Client: The target is a DUF3806 domain-containing protein: MSQEFRGLTSEERAALESGLSLASRLADAAPPLTAAHVQDLYDTLSSQYPEYGEGIIAAGLAFGELLAQKVPLEWVRVKDEFGEETVLAIPDLKIFCSPVSMIQKRVRESARVSITDLCNAMASELQRMADSGEYDSRP

The starting minibinder is: QRDREYYDYIRLQIRYGGIIFNVDKDLDDDLLTVYAYDADDDDDDAGEPLFRMTVPAAEFATYRDAVERAYARLLALR

Predicted complex (target, then binder):
Amino acid sequence: MSQEFRGLTSEERAALESGLSLASRLADAAPPLTAAHVQDLYDTLSSQYPEYGEGIIAAGLAFGELLAQKVPLEWVRVKDEFGEETVLAIPDLKIFCSPVSMIQKRVRESARVSITDLCNAMASELQRMADSGEYDSRP
Amino acid sequence: QRDREYYDYIRLQIRYGGIIFNVDKDLDDDLLTVYAYDADDDDDDAGEPLFRMTVPAAEFATYRDAVERAYARLLALR
């Protein structure tokens, strides 16, 4: 199935903003959150509140915002063979990642994570993919 | 709602030989998983690819090289 992308609806945008606002409240910091803020939030959630789904989603959105500072990315809705999700995609390209899913997985696994290292590795790979010019464009 | 196991990596799309290839890059294991779908197939929610291949990312200089291998293997199955 081809990947299909669209902009967020007003409701989806509001949910995104609400999640980012929650991340700022949980981190006790004003946006934009730093890597250190997201690291502390991840460590707290993964060790003490791994069942706090809304907070973990908020941490994933905040992680996505860090990534978007390093690579030109936009929040979009993607639909493919696995369903529909709000993700970060490279503009004009069919290249995306789900920062929420990445954080959720690592909490489930009780993983030790360097947020800075993960962000840098993802940014490097996304930039390499974008620079290649070999991938499908979005309509 | 997505099956989140399939989206915890970076995904890209390449069209090649009338096939849609969804390529998933796993940063933790340095693996590529390549899913092949017929570009003109109007199967409903197939969920089932024509072909699926998992390979070490280090074997390929580009993602297109991995897709070309997947395409050759797909042709060999027909």

Consultant: All structures and binding outcomes here are computed predictions, not measurements.

Client: Does the binder substitution Asp44Glu favour or disfavour binding?

Consultant: It is predicted to favour binding, and joins the working design. Asp44, in a loop, has no steady target contact, whereas glutamate forms a salt bridge with target Lys79. Its extra methylene probably brings the charge within reach.

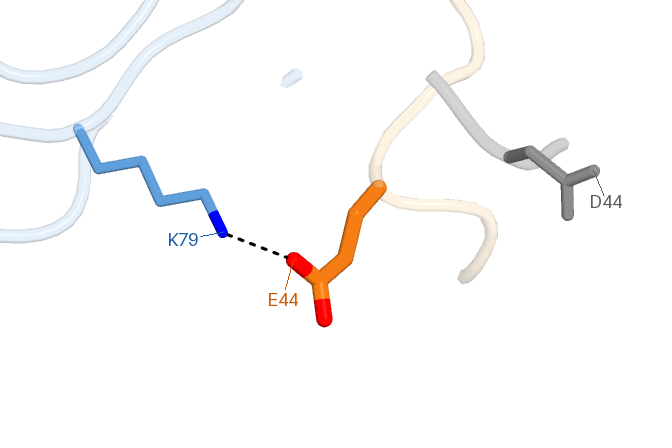
Asp44Glu beside target Lys79, with the old binder laid onto the new pose, the old side chain gray, the new one orange and target residues blue. Only one of the repeated predictions is pictured each time, with dashes for its possible hydrogen bonds; some don't hold up in repeat predictions, and the text doesn't count them.

Client: True or false: Tyr37Phe would cost the binder some binding.

Consultant: True, binding is predicted to drop. Tyr37, on the third strand, rests against target Met1 and Glu81 and hydrogen-bonds to Glu81. Phenylalanine keeps only the packing with Glu81, suggesting that the hydroxyl matters.

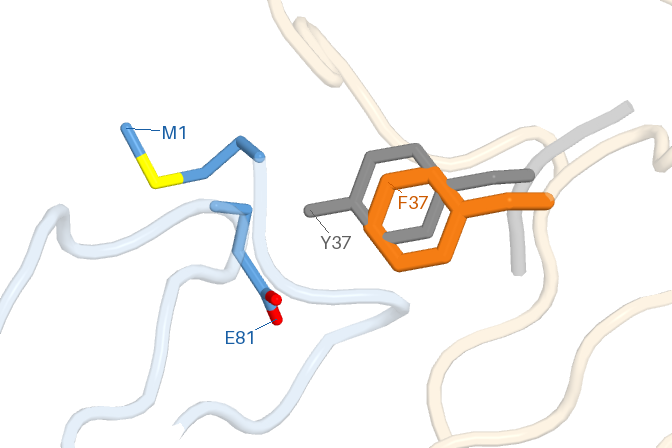
Tyr37Phe with target Met1 and Glu81.

Client: How does Gln13Lys compare with the working design?

Consultant: It is expected to underperform by a wide margin. Gln13, on the first strand, hydrogen-bonds to target Ser2, Asp136 and the Gln3 backbone, and lies against Lys94. Lysine retains only packing with Gln3 and a backbone bond to Lys94. A positive charge beside that target lysine may compound the loss of hydrogen bonds.

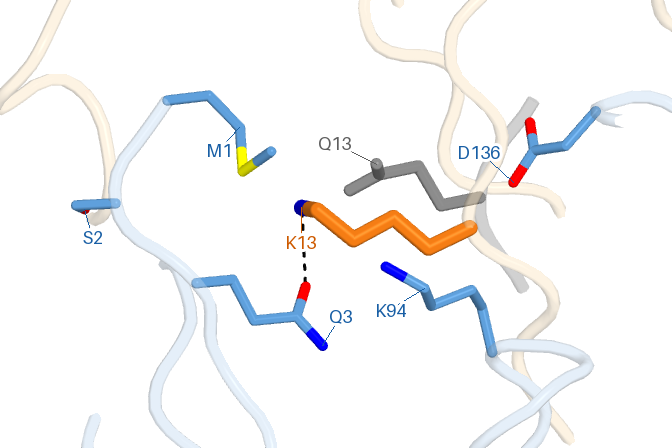
Gln13Lys with target Ser2, Gln3, Lys94 and Asp136.

Client: Rate Asn22Tyr as a modification to the binder.

Consultant: Very harmful, the predictions say. Asn22, on the second strand, hydrogen-bonds to target Gln3, Glu81 and the Met1 backbone. Tyrosine bonds to the Met1 and Gln3 backbones but merely leans against Glu81. With so much contact remaining, the size of the loss is not well explained.

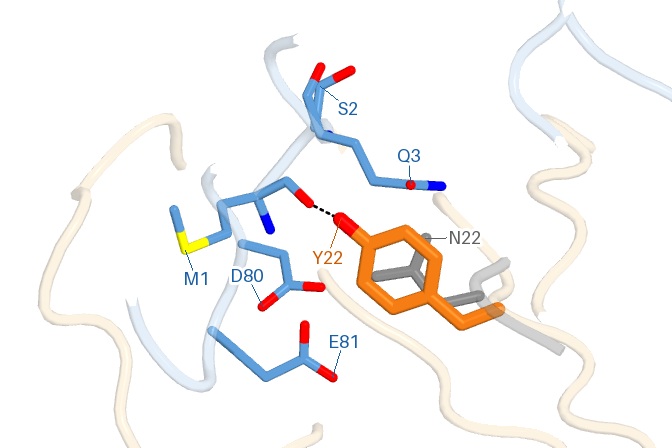
Asn22Tyr with target Met1, Gln3 and Glu81.

Client: Comment on whether Ile20Arg favours or disfavours binding.

Consultant: It strongly disfavours predicted binding. Ile20, on the second strand, sits against target Ser2, while arginine only grazes Met1 and Ser2. Binder Leu12 and Gln13 also lose hydrogen bonds to target Gln3, so isoleucine may help hold the target's N-terminus in place.

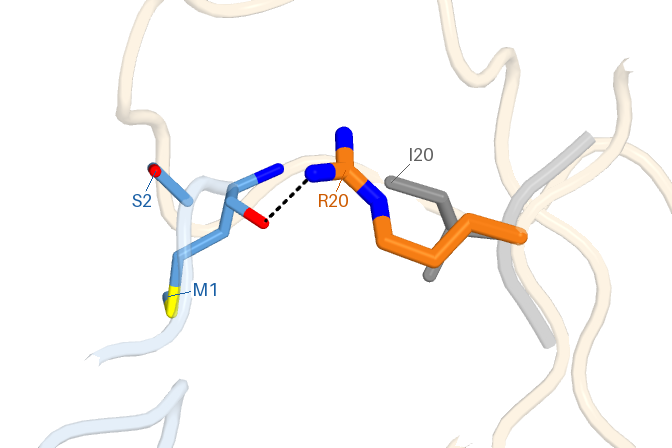
Ile20Arg with target Met1 and Ser2.

Client: True or false: Leu27Ile would cost some binding.

Consultant: False; predicted binding is retained. Either side chain at this loop position nestles against target Met122 and Glu125, so this helical surface seems indifferent to where the hydrocarbon branches. With no gain, the working design keeps leucine.

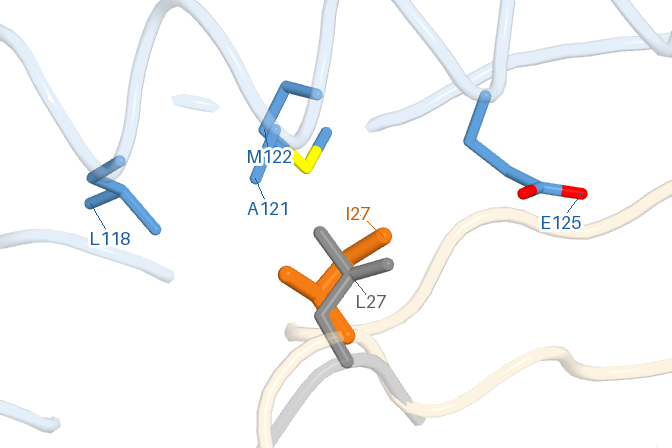
Leu27Ile with target Leu118, Ala121, Met122 and Glu125.

Client: Evaluate Tyr6Gln against the working design.

Consultant: It probably underperforms, going by the prediction. Tyr6, in a loop, lies along Gln104 and Arg108 of a target helix, whereas glutamine just brushes Arg108. A broad ring plausibly covers those long side chains better. Binder Gln13 also loses its contacts with target Asp136.

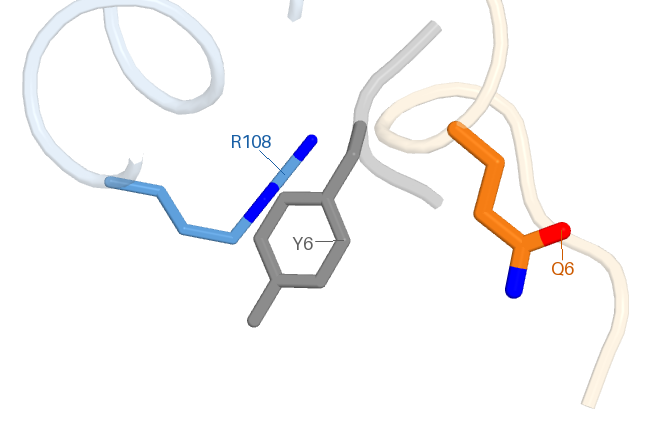
Tyr6Gln with target Arg108, the old binder laid onto the new pose.

Client: How would you rate Ile20Gln?

Consultant: Most likely harmful to modelled binding. Glutamine packs against target Gln3 instead of Ser2, the binder shifts its pose, and binder Gln13 loses its hydrogen bond to Ser2. Like arginine, this flexible polar residue seems a poorer support than compact, hydrophobic isoleucine.

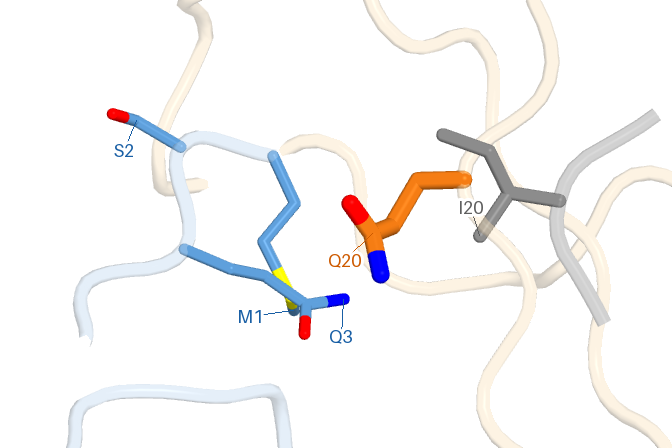
Ile20Gln with target Met1, Ser2 and Gln3.

Client: Does Tyr35Phe favour or disfavour binding?

Consultant: It is predicted to do neither, and tyrosine stays. Tyr35, on the third strand, touches target Phe82, while phenylalanine makes no lasting contact with the target. That bit of packing therefore appears dispensable.

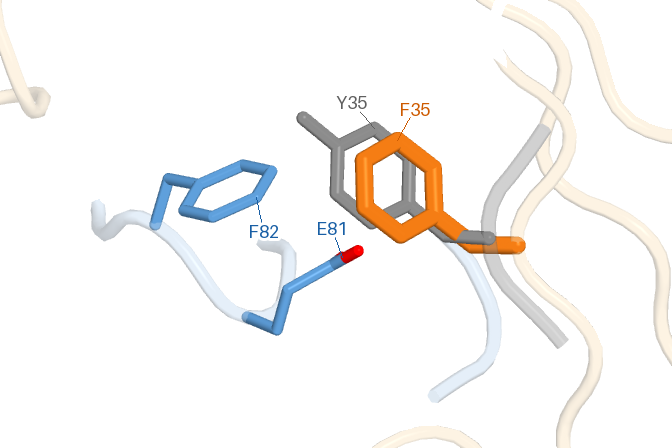
Tyr35Phe with target Glu81 and Phe82.

Client: True or false: Tyr35Trp would cost some binding.

Consultant: True, some computed binding is lost. Tryptophan gives up target Phe82 and only skims Glu81. Phenylalanine sheds the same contact without penalty, so the larger ring may instead disturb its surroundings: binder Gln13 loses hydrogen bonds to target Gln3 and Asp136.

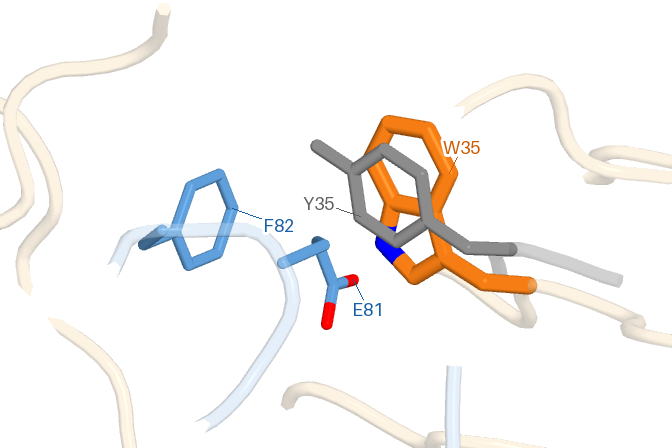
Tyr35Trp with target Glu81 and Phe82.

Client: How does Ile10Val measure up to the working design?

Consultant: It is predicted to fall short. Ile10, on the first strand, fits against Met122, Glu125, Leu126 and Met129 of a target helix. Valine keeps all but Glu125. Being a carbon smaller, it probably fills this largely hydrophobic patch less completely.

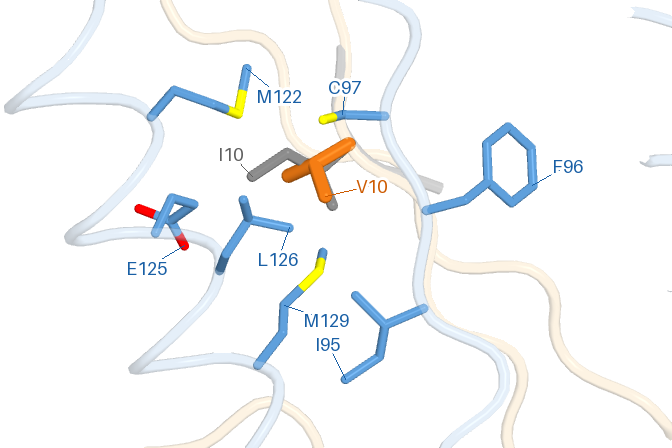
Ile10Val with target Met122, Glu125, Leu126 and Met129.

Client: Rate Tyr37Lys for its effect on binding.

Consultant: Severely harmful, according to the prediction. Lysine still touches target Met1 but loses both the packing and the hydrogen bond with Glu81. No salt bridge forms despite the opposite charges, which suggests that a flexible amine cannot stand in for a ring holding a hydroxyl in position.

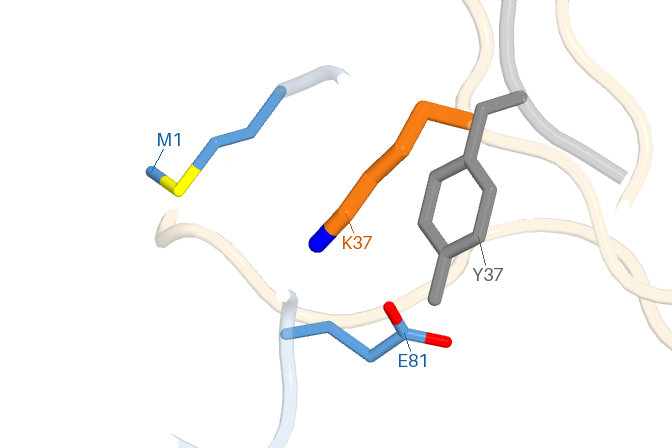
Tyr37Lys with target Met1 and Glu81.

Client: Would Tyr37Thr favour or disfavour binding?

Consultant: It is predicted to disfavour binding heavily. Tyrosine's contacts with target Met1 and Glu81 vanish, and nothing stable replaces them. Threonine has a hydroxyl too, but is presumably too short to deliver it.

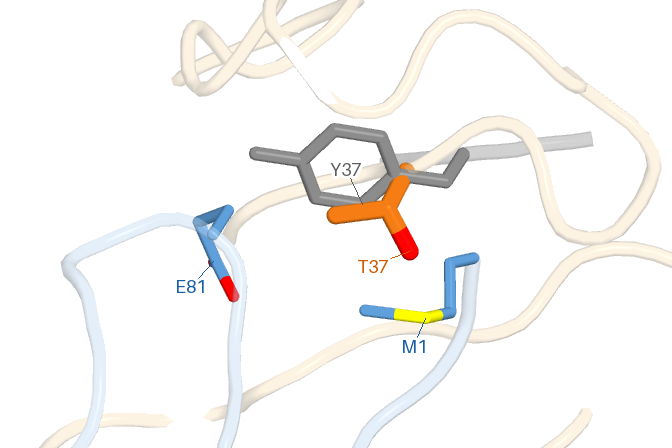
Tyr37Thr with target Met1 and Glu81.

Client: True or false: Ile10Tyr would weaken binding.

Consultant: True, modelled binding weakens. Tyrosine picks up target Cys97 but lets go of Leu126, and neighbouring binder Arg11 comes away from target Gln3 and Phe82. The bigger, more polar side chain may fit awkwardly enough to unsettle the strand.

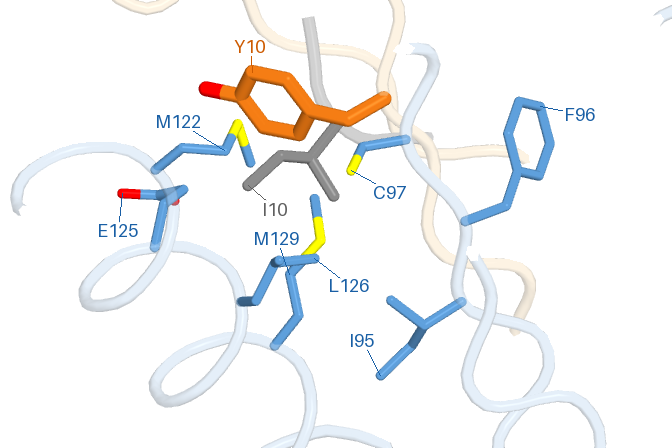
Ile10Tyr with target Cys97, Met122, Glu125, Leu126 and Met129.

Client: Evaluate Gln13Glu against the working design.

Consultant: It is expected to outperform it, and is carried forward alongside Asp44Glu. Glutamate keeps the hydrogen bonds to target Ser2 and the Gln3 and Lys94 backbones, and adds a salt bridge with Lys94. Binder residues 13 and 15 lose their contacts with target Asp136, but adding a complementary charge with almost no change of shape apparently outweighs that.

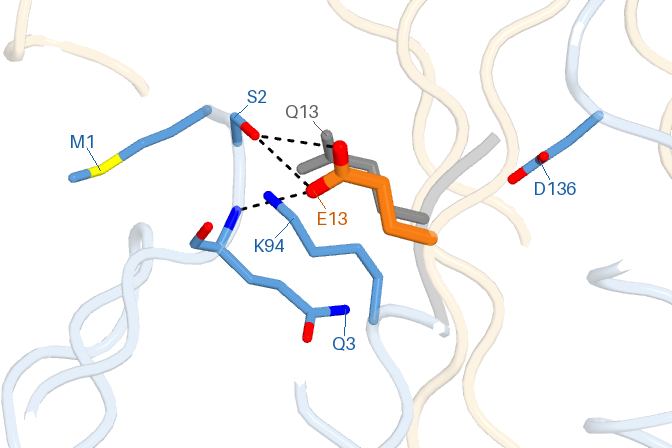
Gln13Glu with target Ser2, Gln3, Lys94 and Asp136.

Client: Rate Ile10Val on this new working design.

Consultant: Harmful again, as predicted. Here isoleucine meets target Cys97, Met122 and Met129, and valine trades Cys97 for Glu125 and Leu126. Those contacts alone do not explain the drop, though a looser fit would be consistent with both valine rounds.

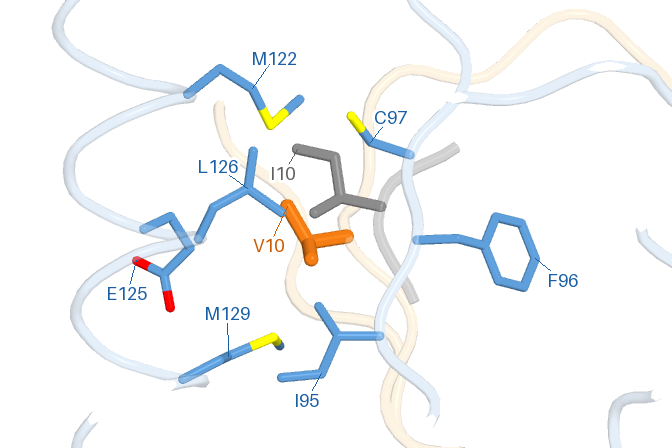
Ile10Val with target Cys97, Met122, Glu125, Leu126 and Met129.

Client: Comment on whether Glu13Phe favours or disfavours binding.

Consultant: It sharply disfavours computed binding. The ring settles among target Gln3, Phe5, Val78, Lys94 and Phe96, and the backbone bond to Lys94 survives. However, the salt bridge and the hydrogen bonds to Ser2 and Gln3 are gone. Extra hydrophobic contact seemingly cannot replace that polar network.

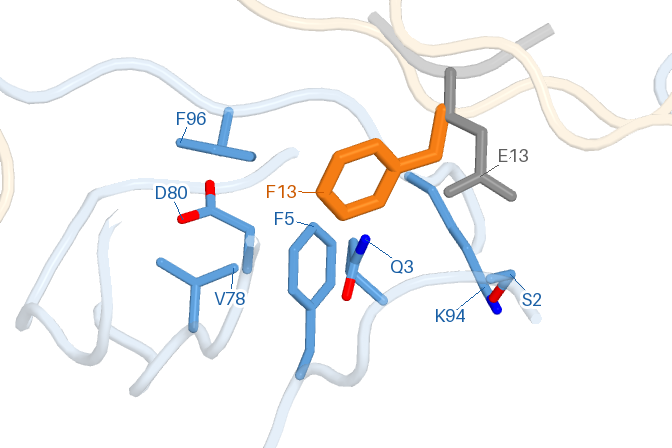
Glu13Phe with target Ser2, Gln3, Phe5, Val78, Lys94 and Phe96.

Client: True or false: Ile14Trp would cost some binding.

Consultant: True, a loss is predicted. Ile14, on the first strand, has no persistent target contact in the working design. Tryptophan reaches target Ser132, Gly133 and Tyr135 and hydrogen-bonds to the Gly133 backbone. These are all gains, so the contacts leave the result unexplained.

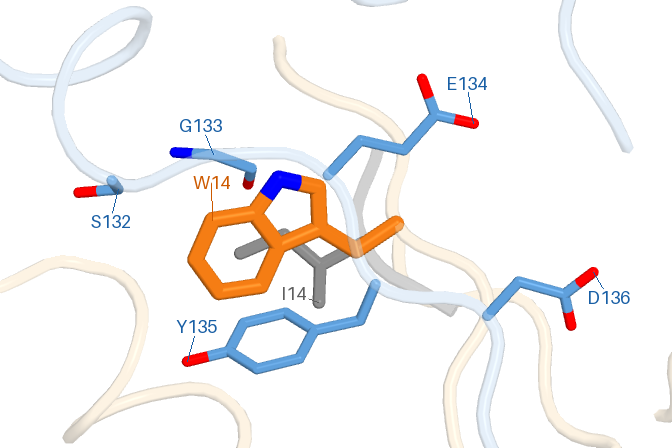
Ile14Trp with target Ser132, Gly133 and Tyr135.

Client: How does Asn22Phe compare with the working design?

Consultant: It is predicted to roughly match it, so asparagine stays. Hydrogen bonds to target Met1 and Glu81 give way to packing against Ser2, Gln3 and Glu81, which may compensate. A ring can evidently fit, so tyrosine's penalty might stem from its hydroxyl, although that round has Gln13 in the binder and the comparison is imperfect.

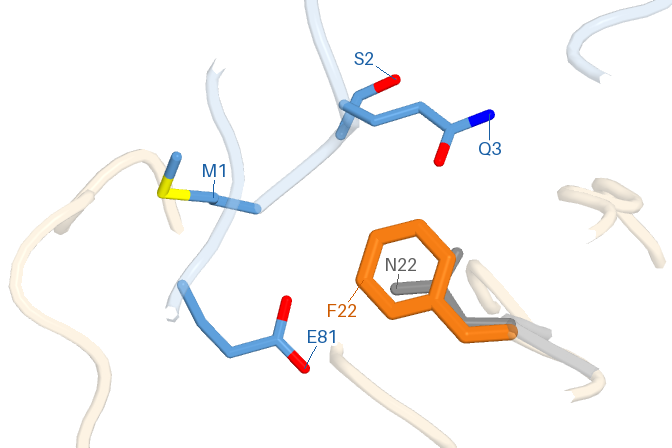
Asn22Phe with target Met1, Ser2, Gln3 and Glu81.

Client: Which design comes out best overall?

Consultant: Asp44Glu/Gln13Glu, which has a confidently modelled interface and is predicted to bind far better than the start: QRDREYYDYIRLEIRYGGIIFNVDKDLDDDLLTVYAYDADDDDEDAGEPLFRMTVPAAEFATYRDAVERAYARLLALR

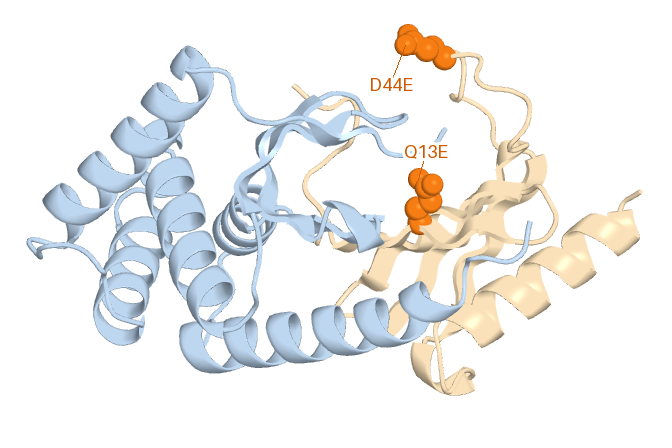
The final complex, with the target pale blue, the binder pale orange and the Asp44Glu/Gln13Glu side chains as orange spheres.

Client: What does this target want from a binder?

Consultant: The predictions favour a binder segment whose backbone pairs with target Lys94, Phe96 and Ser98. Along it, binder position 13 does best as glutamate, linking target Lys94 to the N-terminal Ser2 and Gln3, and position 10 as isoleucine, against target Met122 and Met129. Binder Arg11 forms salt bridges with target Asp80 and Glu81, though no substitution tests it.

Around that segment, they favour binder Tyr37 for its ring and hydroxyl at target Glu81, Ile20 against target Ser2, and Tyr6 across target Gln104 and Arg108. Glutamate is preferred to aspartate at binder position 44, although its bridge to target Lys79 does not appear in the final interface.

In the binder, they tolerate isoleucine at 27 and phenylalanine at 22 or 35. They disfavour lysine or phenylalanine at 13, valine or tyrosine at 10, long polar residues at 20, glutamine at 6, tyrosine at 22, tryptophan at 14 or 35, and every replacement tried at 37. Overall, predicted binding gains from small adjustments that place an acid near a target lysine, and not from added bulk.